Client: My target is an SRPBCC family protein from Alphaproteobacteria: MTDAIQKTIEIKAPVERVWGALTDHEEFGAWFRVRLDGPFVVGGMSRGRMTYPGYENYPWDARVLVMDAPRLFAFEWPHIEAPDEDPDRAAWTRVEFRLEPTPAGTRLTVTESGFDALPPDRRVEFMRRNEGGWAIQLENIKAHVAG

My starting design is a 64-residue minibinder: PRTPEERAEFEAEMAELYELMAEMLEEGEEKAAKGKPMSRQELFFFAIILHRYLELVREWERNQ

Modelled complex:
Amino acid sequence: MTDAIQKTIEIKAPVERVWGALTDHEEFGAWFRVRLDGPFVVGGMSRGRMTYPGYENYPWDARVLVMDAPRLFAFEWPHIEAPDEDPDRAAWTRVEFRLEPTPAGTRLTVTESGFDALPPDRRVEFMRRNEGGWAIQLENIKAHVAG
Amino acid sequence: PRTPEERAEFEAEMAELYELMAEMLEEGEEKAAKGKPMSRQELFFFAIILHRYLELVREWERNQ
């Protein structure tokens, strides 16, 4: 049993196009449904707000870990429950996008890991819910690249 | 108009998303009773799931 979520999708586009959709902060925001304050910078914080209707005041925060073009983009993000919660005490999970060229385009794999830092009684539920969300987001980036 | 197979897949996705949302709302009510709100990431994924579900409901209504 892994303590990680892993979802894979096939995209009929070159690896460089998919990389652009992942790592250009305006493109990422379009399919992920966030408005990011600026570009991703390795070692820095990415900040923004959700763009889903009714959720526009909810923040996005992520620490950018890896941008190894065109194969690996990774960040970590905190599971903050209270407005005054210290982020340094929050559980953080790692989100990793790996791209592999294929004869028909690109295989994109998202992996979220680090759920063992969450309370054990919530871990399975968080993983199941995030797995559902990643499945949807992979279809969103596929549609974004197609359109 | 959908084929029977397309309709079954559509209804299965709707049911799956509904179950996920119901579980998240139930947990949210339990946490609220203890004064503990849902995390930002939980709310983020709830929004993603809810909006996909609403898209499916709207498509389903158009095909009635």
């Amino acid at each position: 049993m892994t303590d990680a979520i892993q979802k894979t999708i096939e995209i009929k586009a070159p690896v460089e196009r998919v990389w652009g959709a992942l790592t250009d902060h305006e493109e990422f925001g379009a399919w992920f449904r966030v408005r990011l304050d600026g570009p991703f910078v390795v070692g820095g914080m990415s900040r923004g707000r959700m763009t889903y209707p009714g959720y526009e005041n909810y923040p996005w925060d992520a620490r950018v870990l890896v941008m190894d073009a065109p194969r690996l983009f990774a960040f970590e993000w905190p599971h903050i429950e209270a407005p005054d919660e210290d982020p340094d005490r929050a559980a953080w999970t790692r989100v990793e996008f790996r791209l592999e060229p294929t004869p028909a385009g690109t295989r994109l794999t998202v992996t979220e890991s680090g759920f063992d830092a969450l309370p054990p009684d919530r871990r399975v539920e968080f993983m199941r819910r995030n797995e559902g969300g990643w499945a949807i987001q992979l279809e969103n980036i596929k549609a974004h690249v197609a359109g | 108009p959908r084929t029977p197979e397309e309709r079954a897949e559509f209804e299965a996705e709707m049911a799956e998303l509904y179950e996920l949302m119901a579980e998240m709302l139930e947990e949210g009510e339990e946490k609220a009773a203890k004064g503990k709100p849902m995390s930002r990431q939980e709310l983020f994924f709830f929004a993603i799931i809810l909006h996909r579900y609403l898209e499916l409901v709207r498509e389903w209504e158009r095909n009635q």

How does it sit on the target?

Consultant: It has two helices joined by a loop, and the model cannot place it with any certainty. Every structure and outcome here comes from prediction, with no laboratory measurement behind it.

Client: With that design as the baseline, will the target be bound less tightly after Glu19→Tyr, Leu50→Val and Arg52→Val?

Consultant: Yes, less tightly, by prediction. The candidate removes a charge from each helix and shortens a leucine in the second. Neither version settles on the target, so contacts cannot explain the drop. The baseline stays.

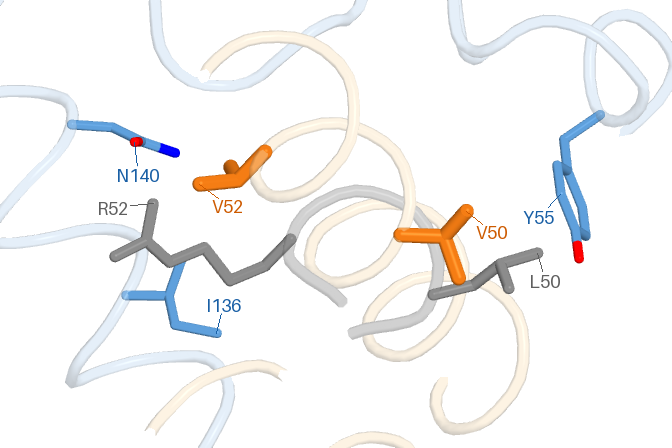
Arg52→Val and Leu50→Val, with old side chains gray, new ones orange, and target Tyr55, Ile136 and Asn140 blue. Each close-up shows one of several predicted models, with close polar atoms joined by dashes; the text goes by what most predictions agree on, which may be fewer bonds.

Client: Does Leu20→Met strengthen or weaken the complex?

Consultant: It is predicted to do neither, and is not kept. One hydrophobic side chain replaces another in the first helix, and the placement remains uncertain.

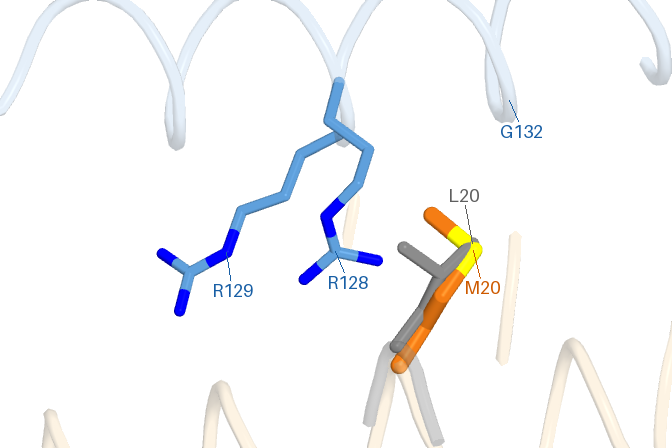
Leu20→Met, with target Arg128, Arg129 and Gly132.

Client: Might you tell me if Lys31→Arg with Pro37→Asp makes this a weaker binder?

Consultant: Not weaker, just about equivalent in the model. Asp37, in the loop, forms a backbone-to-backbone hydrogen bond with target Glu81, while Arg31, in the first helix, lies near the similarly positive target Arg122. The effects may offset each other, and neither mutation is kept.

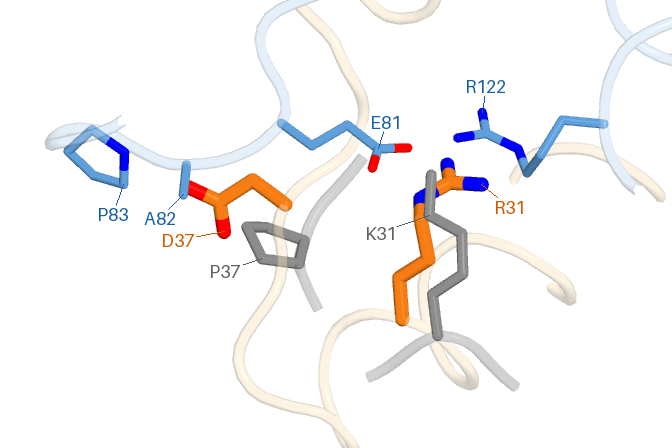
Lys31→Arg and Pro37→Asp, with target Glu81, Pro83 and Arg122.

Client: Do Met24→Asn and Glu27→Gln leave binding unchanged?

Consultant: Yes, predicted binding is essentially unchanged. Two neutral amides on the first helix still give the binder no definite seat, so the baseline stands.

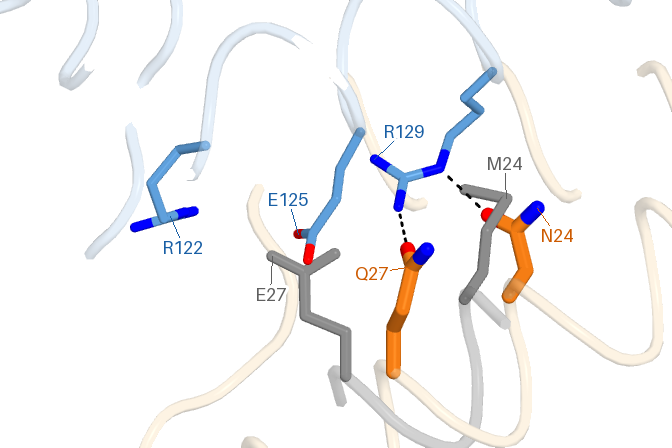
Met24→Asn and Glu27→Gln, with target Arg122, Glu125 and Arg129.

Client: Will the target be held less tightly after Met24→Leu and Phe45→Asn?

Consultant: No, about equally tightly, the model suggests. Position 24 stays hydrophobic and the second helix trades a ring for a small amide, but no reliable arrangement emerges. Both are set aside.

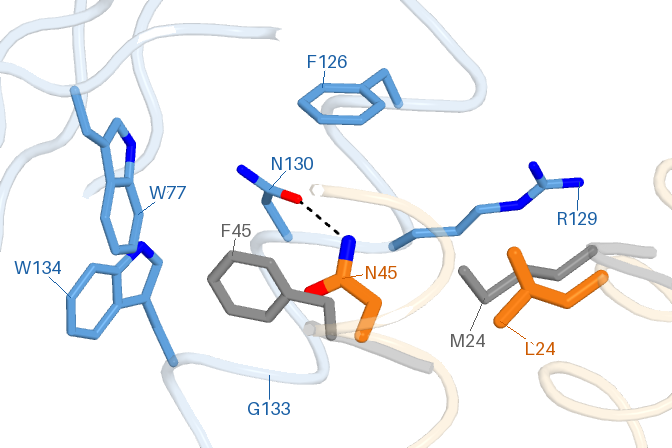
Met24→Leu and Phe45→Asn, with target Trp77, Arg129 and Asn130.

Client: Is the complex stronger or weaker with Arg40→Tyr?

Consultant: Neither, as computed. Exchanging a positive charge for an aromatic ring early in the second helix leaves the docking unresolved. Arg40 stays.

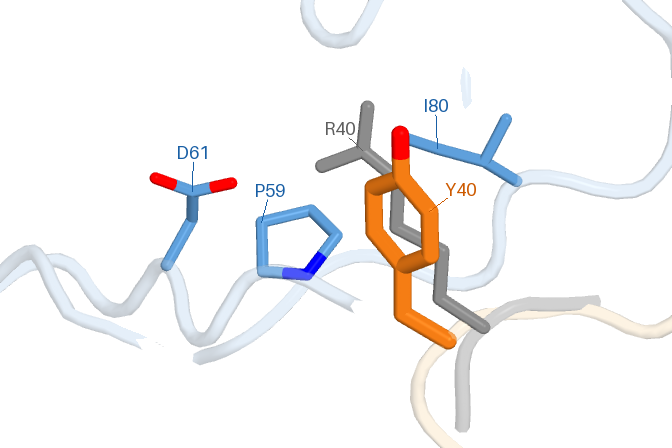
Arg40→Tyr, with target Pro59, Asp61 and Ile80.

Client: I wonder whether Glu42→Ser makes it a weaker binder.

Consultant: Not weaker; the predictions are comparable. Removing this acid from the second helix yields no dependable contacts to interpret, and the starting design remains the baseline.

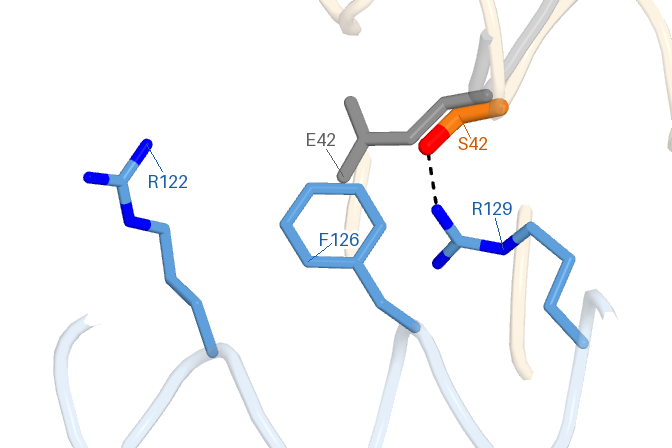
Glu42→Ser, with target Arg122, Phe126 and Arg129.

Client: Do Gln41→Met, Phe45→Asn and Ala47→Leu leave binding unchanged?

Consultant: No, predicted binding goes up, and the second helix now has a definite seat. Met41 rests against target Trp77 and His79, Asn45 hydrogen-bonds to target Asn130, and Leu47 lies against target Tyr52 and Tyr55. Hydrophobic side chains meeting rings, with a polar pairing between them, plausibly fix the orientation. Asn45 brought no gain alongside Leu24 earlier, and no single mutation can take the credit. All three enter the baseline.

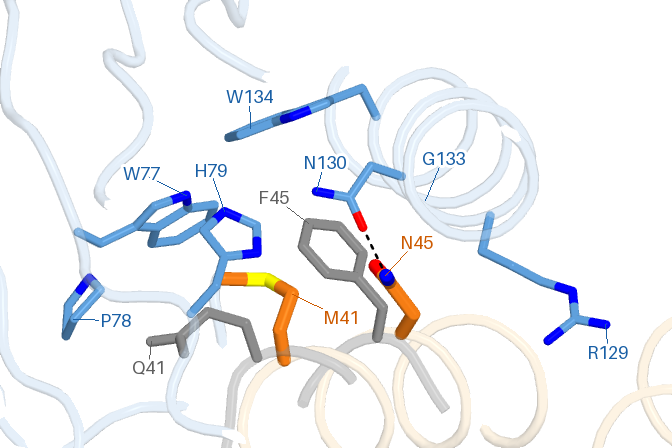
Gln41→Met and Phe45→Asn, with target Trp77, His79 and Asn130.

Client: On this baseline, will the target be bound less tightly after Leu20→Met?

Consultant: No, about as tightly, by prediction. Leu20 only grazes target Arg128 and Arg129, and methionine finds no lasting contact, so little seems to be at stake. Leucine stays.

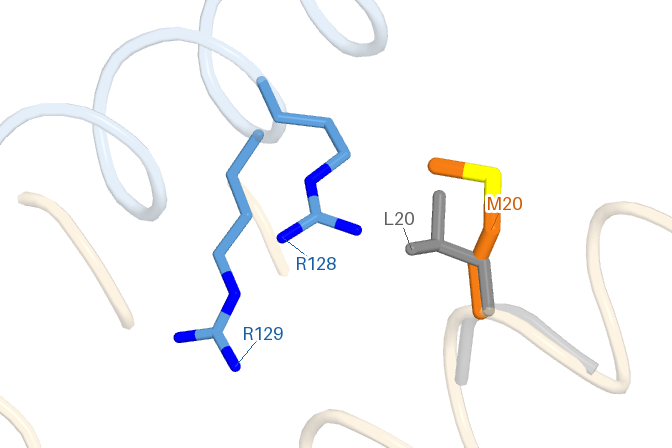
Leu20→Met, with target Arg128 and Arg129.

Client: Do Glu42→Gln and Leu47→Phe strengthen or weaken the complex?

Consultant: They weaken the modelled complex, and its placement becomes uncertain again. Glutamine cannot keep Glu42's salt bridge to target Arg122, and phenylalanine may be too bulky for Leu47's place against target Tyr52 and Tyr55. Either could be responsible, and both are dropped.

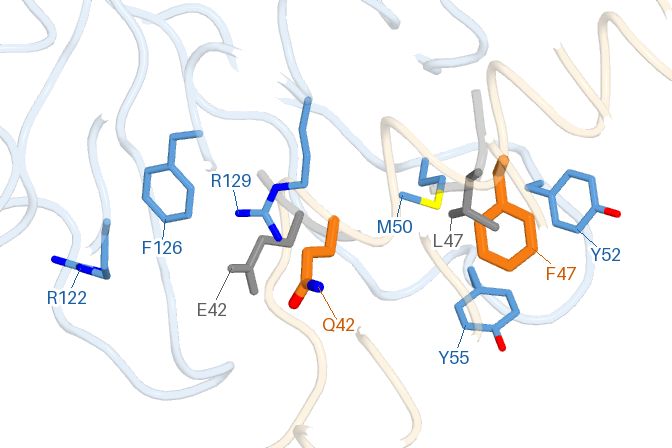
Glu42→Gln and Leu47→Phe, with target Tyr52, Tyr55 and Arg122.

Client: Could you tell me if Glu42→Asp with Leu47→Pro makes a weaker binder?

Consultant: Not weaker, just equivalent in prediction. Asp42 makes its salt bridge with target Arg129 instead of Arg122, and Pro47 meets target Met50, Tyr52 and Tyr55. Elsewhere, binder Leu20 settles against target Arg128 and Arg129, binder Arg40 trades contact with target Pro59 for a backbone hydrogen bond to Ile80, and binder Leu43 loses target Met50 and Tyr55. Gains and losses seem to balance, although proline usually strains a helix. The baseline holds.

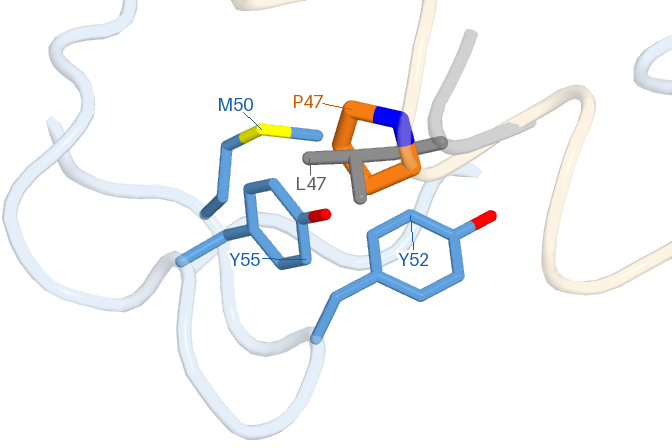
Leu47→Pro, with target Met50, Tyr52 and Tyr55.

Client: Does His51→Phe leave binding unchanged?

Consultant: Yes, computed binding is much the same. His51, on the second helix, hydrogen-bonds to target Arg33 and touches target Tyr52. Phenylalanine gives up that bond but keeps the tyrosine and reaches target Pro53, which may compensate. His51 is retained.

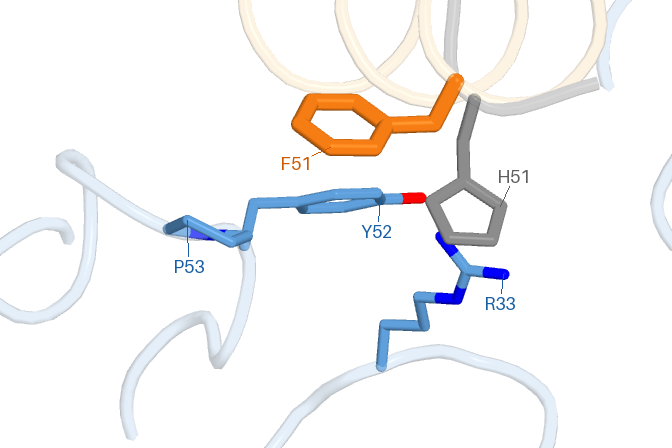
His51→Phe, with target Arg33, Tyr52 and Pro53.

Client: Will the target be gripped less tightly after Phe44→Tyr?

Consultant: No, an equal grip is expected. Phe44 occupies a hydrophobic patch formed by target Phe32, Val34, Met50 and Trp60. Tyrosine keeps the first three and exchanges the Trp60 contact for a hydrogen bond to the backbone of target Pro59. Either ring appears to suit the patch, and Phe44 stays.

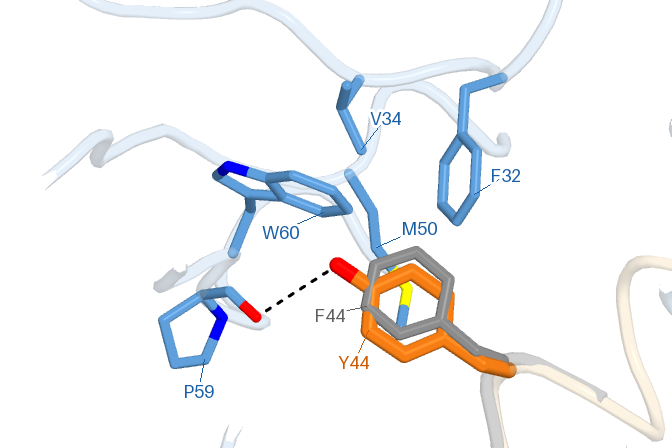
Phe44→Tyr, with target Phe32, Val34, Met50, Pro59 and Trp60.

Client: Does Leu43→Met strengthen or weaken the complex?

Consultant: It strengthens the predicted complex. Both side chains lie against target Met50, Tyr55 and Tyr58, so the partners alone don't explain it. Flexible methionine may fit among the rings more comfortably, and binder Asn45 also gains contact with target Arg129, though that happened with Tyr44 to no benefit. Met43 joins the baseline.

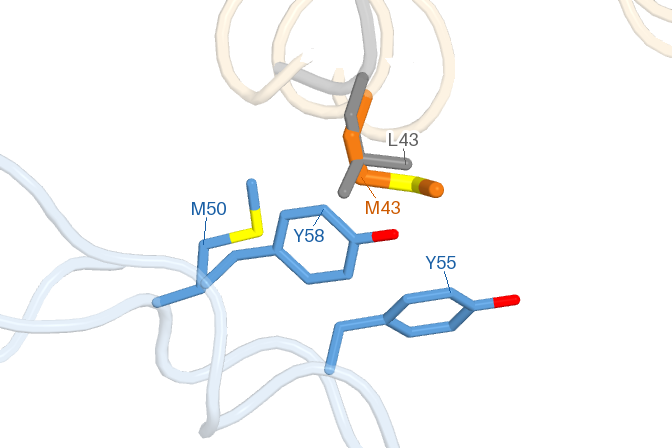
Leu43→Met, with target Met50, Tyr55 and Tyr58.

Client: I wonder if Ile49→Phe makes this a weaker binder.

Consultant: Not weaker; predicted to be far stronger, in fact. Ile49, on the second helix, only brushes target Ile136. Phenylalanine reaches across Arg129, Gly132 and Ile136 on a target helix. Glycine has no side chain, so it probably leaves a hollow that a flat ring can fill. Meanwhile binder Glu23 gains a salt bridge to target Arg129, and binder Glu42 loses both its contact with target Phe126 and its unfavorable closeness to target Glu125. Phe49 is carried forward.

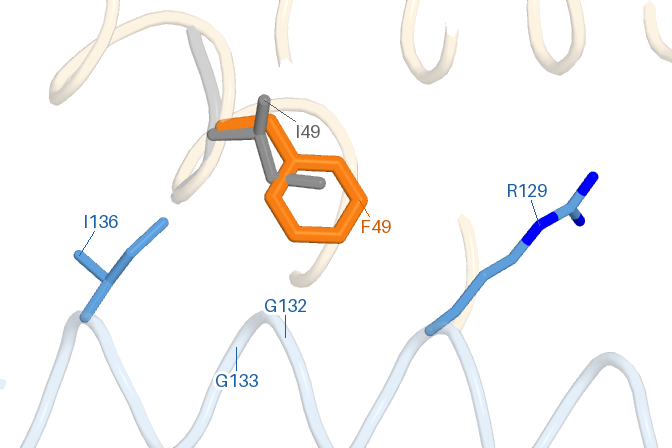
Ile49→Phe, with target Arg129, Gly132, Gly133 and Ile136.

Client: Do Ser39→Tyr and Phe49→Asp leave binding unchanged?

Consultant: No, predicted binding falls sharply, and the binder loses its defined position. Aspartate puts a short, charged group where the ring covered target Gly132 and Ile136, a likely cause. But tyrosine also adds bulk in the loop, where Ser39 touches target Glu81, so the blame cannot be separated. Neither is kept.

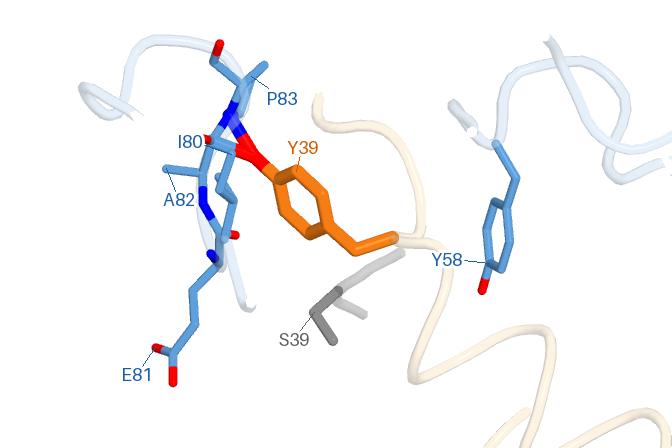
Ser39→Tyr, with target Tyr58, Ile80, Glu81 and Pro83.

Client: Will the target be bound less tightly after Leu20→Met and Met24→Leu?

Consultant: No, more tightly, according to the model. Where Leu20 just skims target Arg128, Met20 lies along both Arg128 and Arg129, and Leu24 preserves its position's contact with Arg129. Binder Glu27 gains a salt bridge to target Arg122, while binder Glu23 loses its bridge to target Arg129. Met20 alone made no difference on earlier baselines, so the gain may depend on Leu24, the pairing or the changed surroundings. Both enter the baseline.

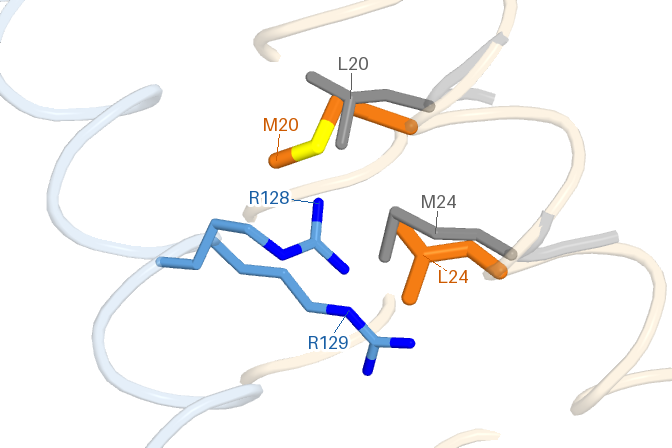
Leu20→Met and Met24→Leu, with target Arg128 and Arg129.

Client: Does Leu24→His strengthen or weaken the complex?

Consultant: It greatly weakens the predicted complex. Histidine still touches target Arg129 and even adds a hydrogen bond to it, so the contacts don't account for the loss. Perhaps a rigid polar ring fits the arginine's hydrocarbon stem less well than leucine or methionine does. Leu24 stays.

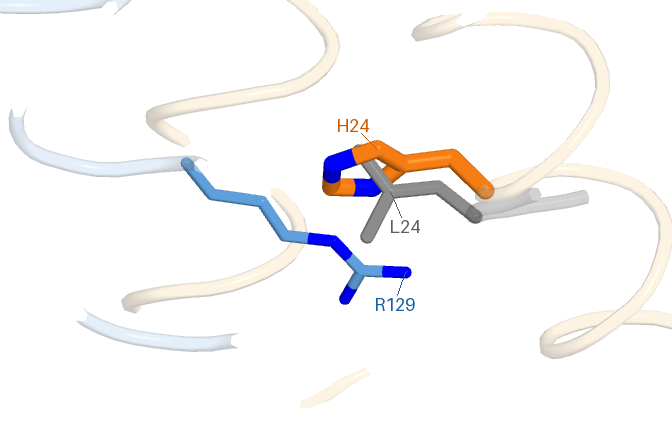
Leu24→His, with target Arg129.

Client: Which design comes out best overall?

Consultant: The one carrying Leu20→Met, Met24→Leu, Gln41→Met, Leu43→Met, Phe45→Asn, Ala47→Leu and Ile49→Phe. It is predicted to bind far better than the start, with a confidently modelled interface. Its sequence is: PRTPEERAEFEAEMAELYEMMAELLEEGEEKAAKGKPMSRMEMFNFLIFLHRYLELVREWERNQ

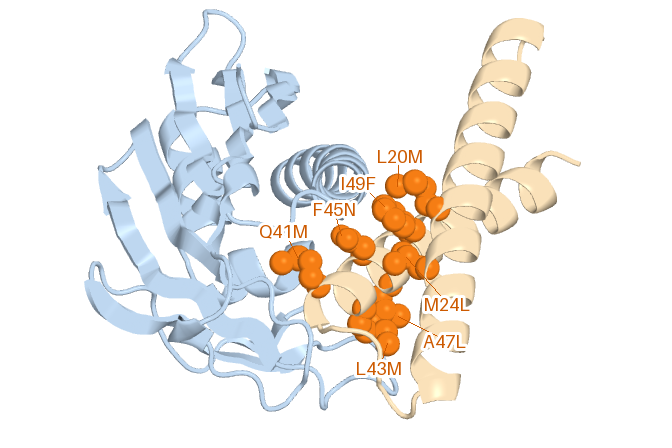
The whole final complex, with the target pale blue, the binder pale orange and side chains that differ from the start as orange spheres.

Client: So what does this target want from a binder?

Consultant: The predictions favor a largely hydrophobic second helix. That means an aromatic ring at 49 over target Gly132 and Ile136, the clearest single gain, and phenylalanine or tyrosine at 44 against target Phe32, Val34 and Met50. Met41 covers target Trp77 and His79, while Met43 and Leu47 meet the tyrosines around target Met50. Among them, Asn45 and His51 hydrogen-bond to target Asn130 and Arg33 respectively, though the histidine is replaceable.

On the first helix, they favor nonpolar Met20 and Leu24 along target Arg128 and Arg129, with binder Glu23, Glu27 and the second helix's Glu42 pairing with the target's arginines.

They disfavor histidine at 24, despite its extra hydrogen bond. Aspartate at 49 with tyrosine at 39 is also best avoided, as is glutamine at 42 with phenylalanine at 47, or tyrosine at 19 with valines at 50 and 52, although each of those is judged only as a combination.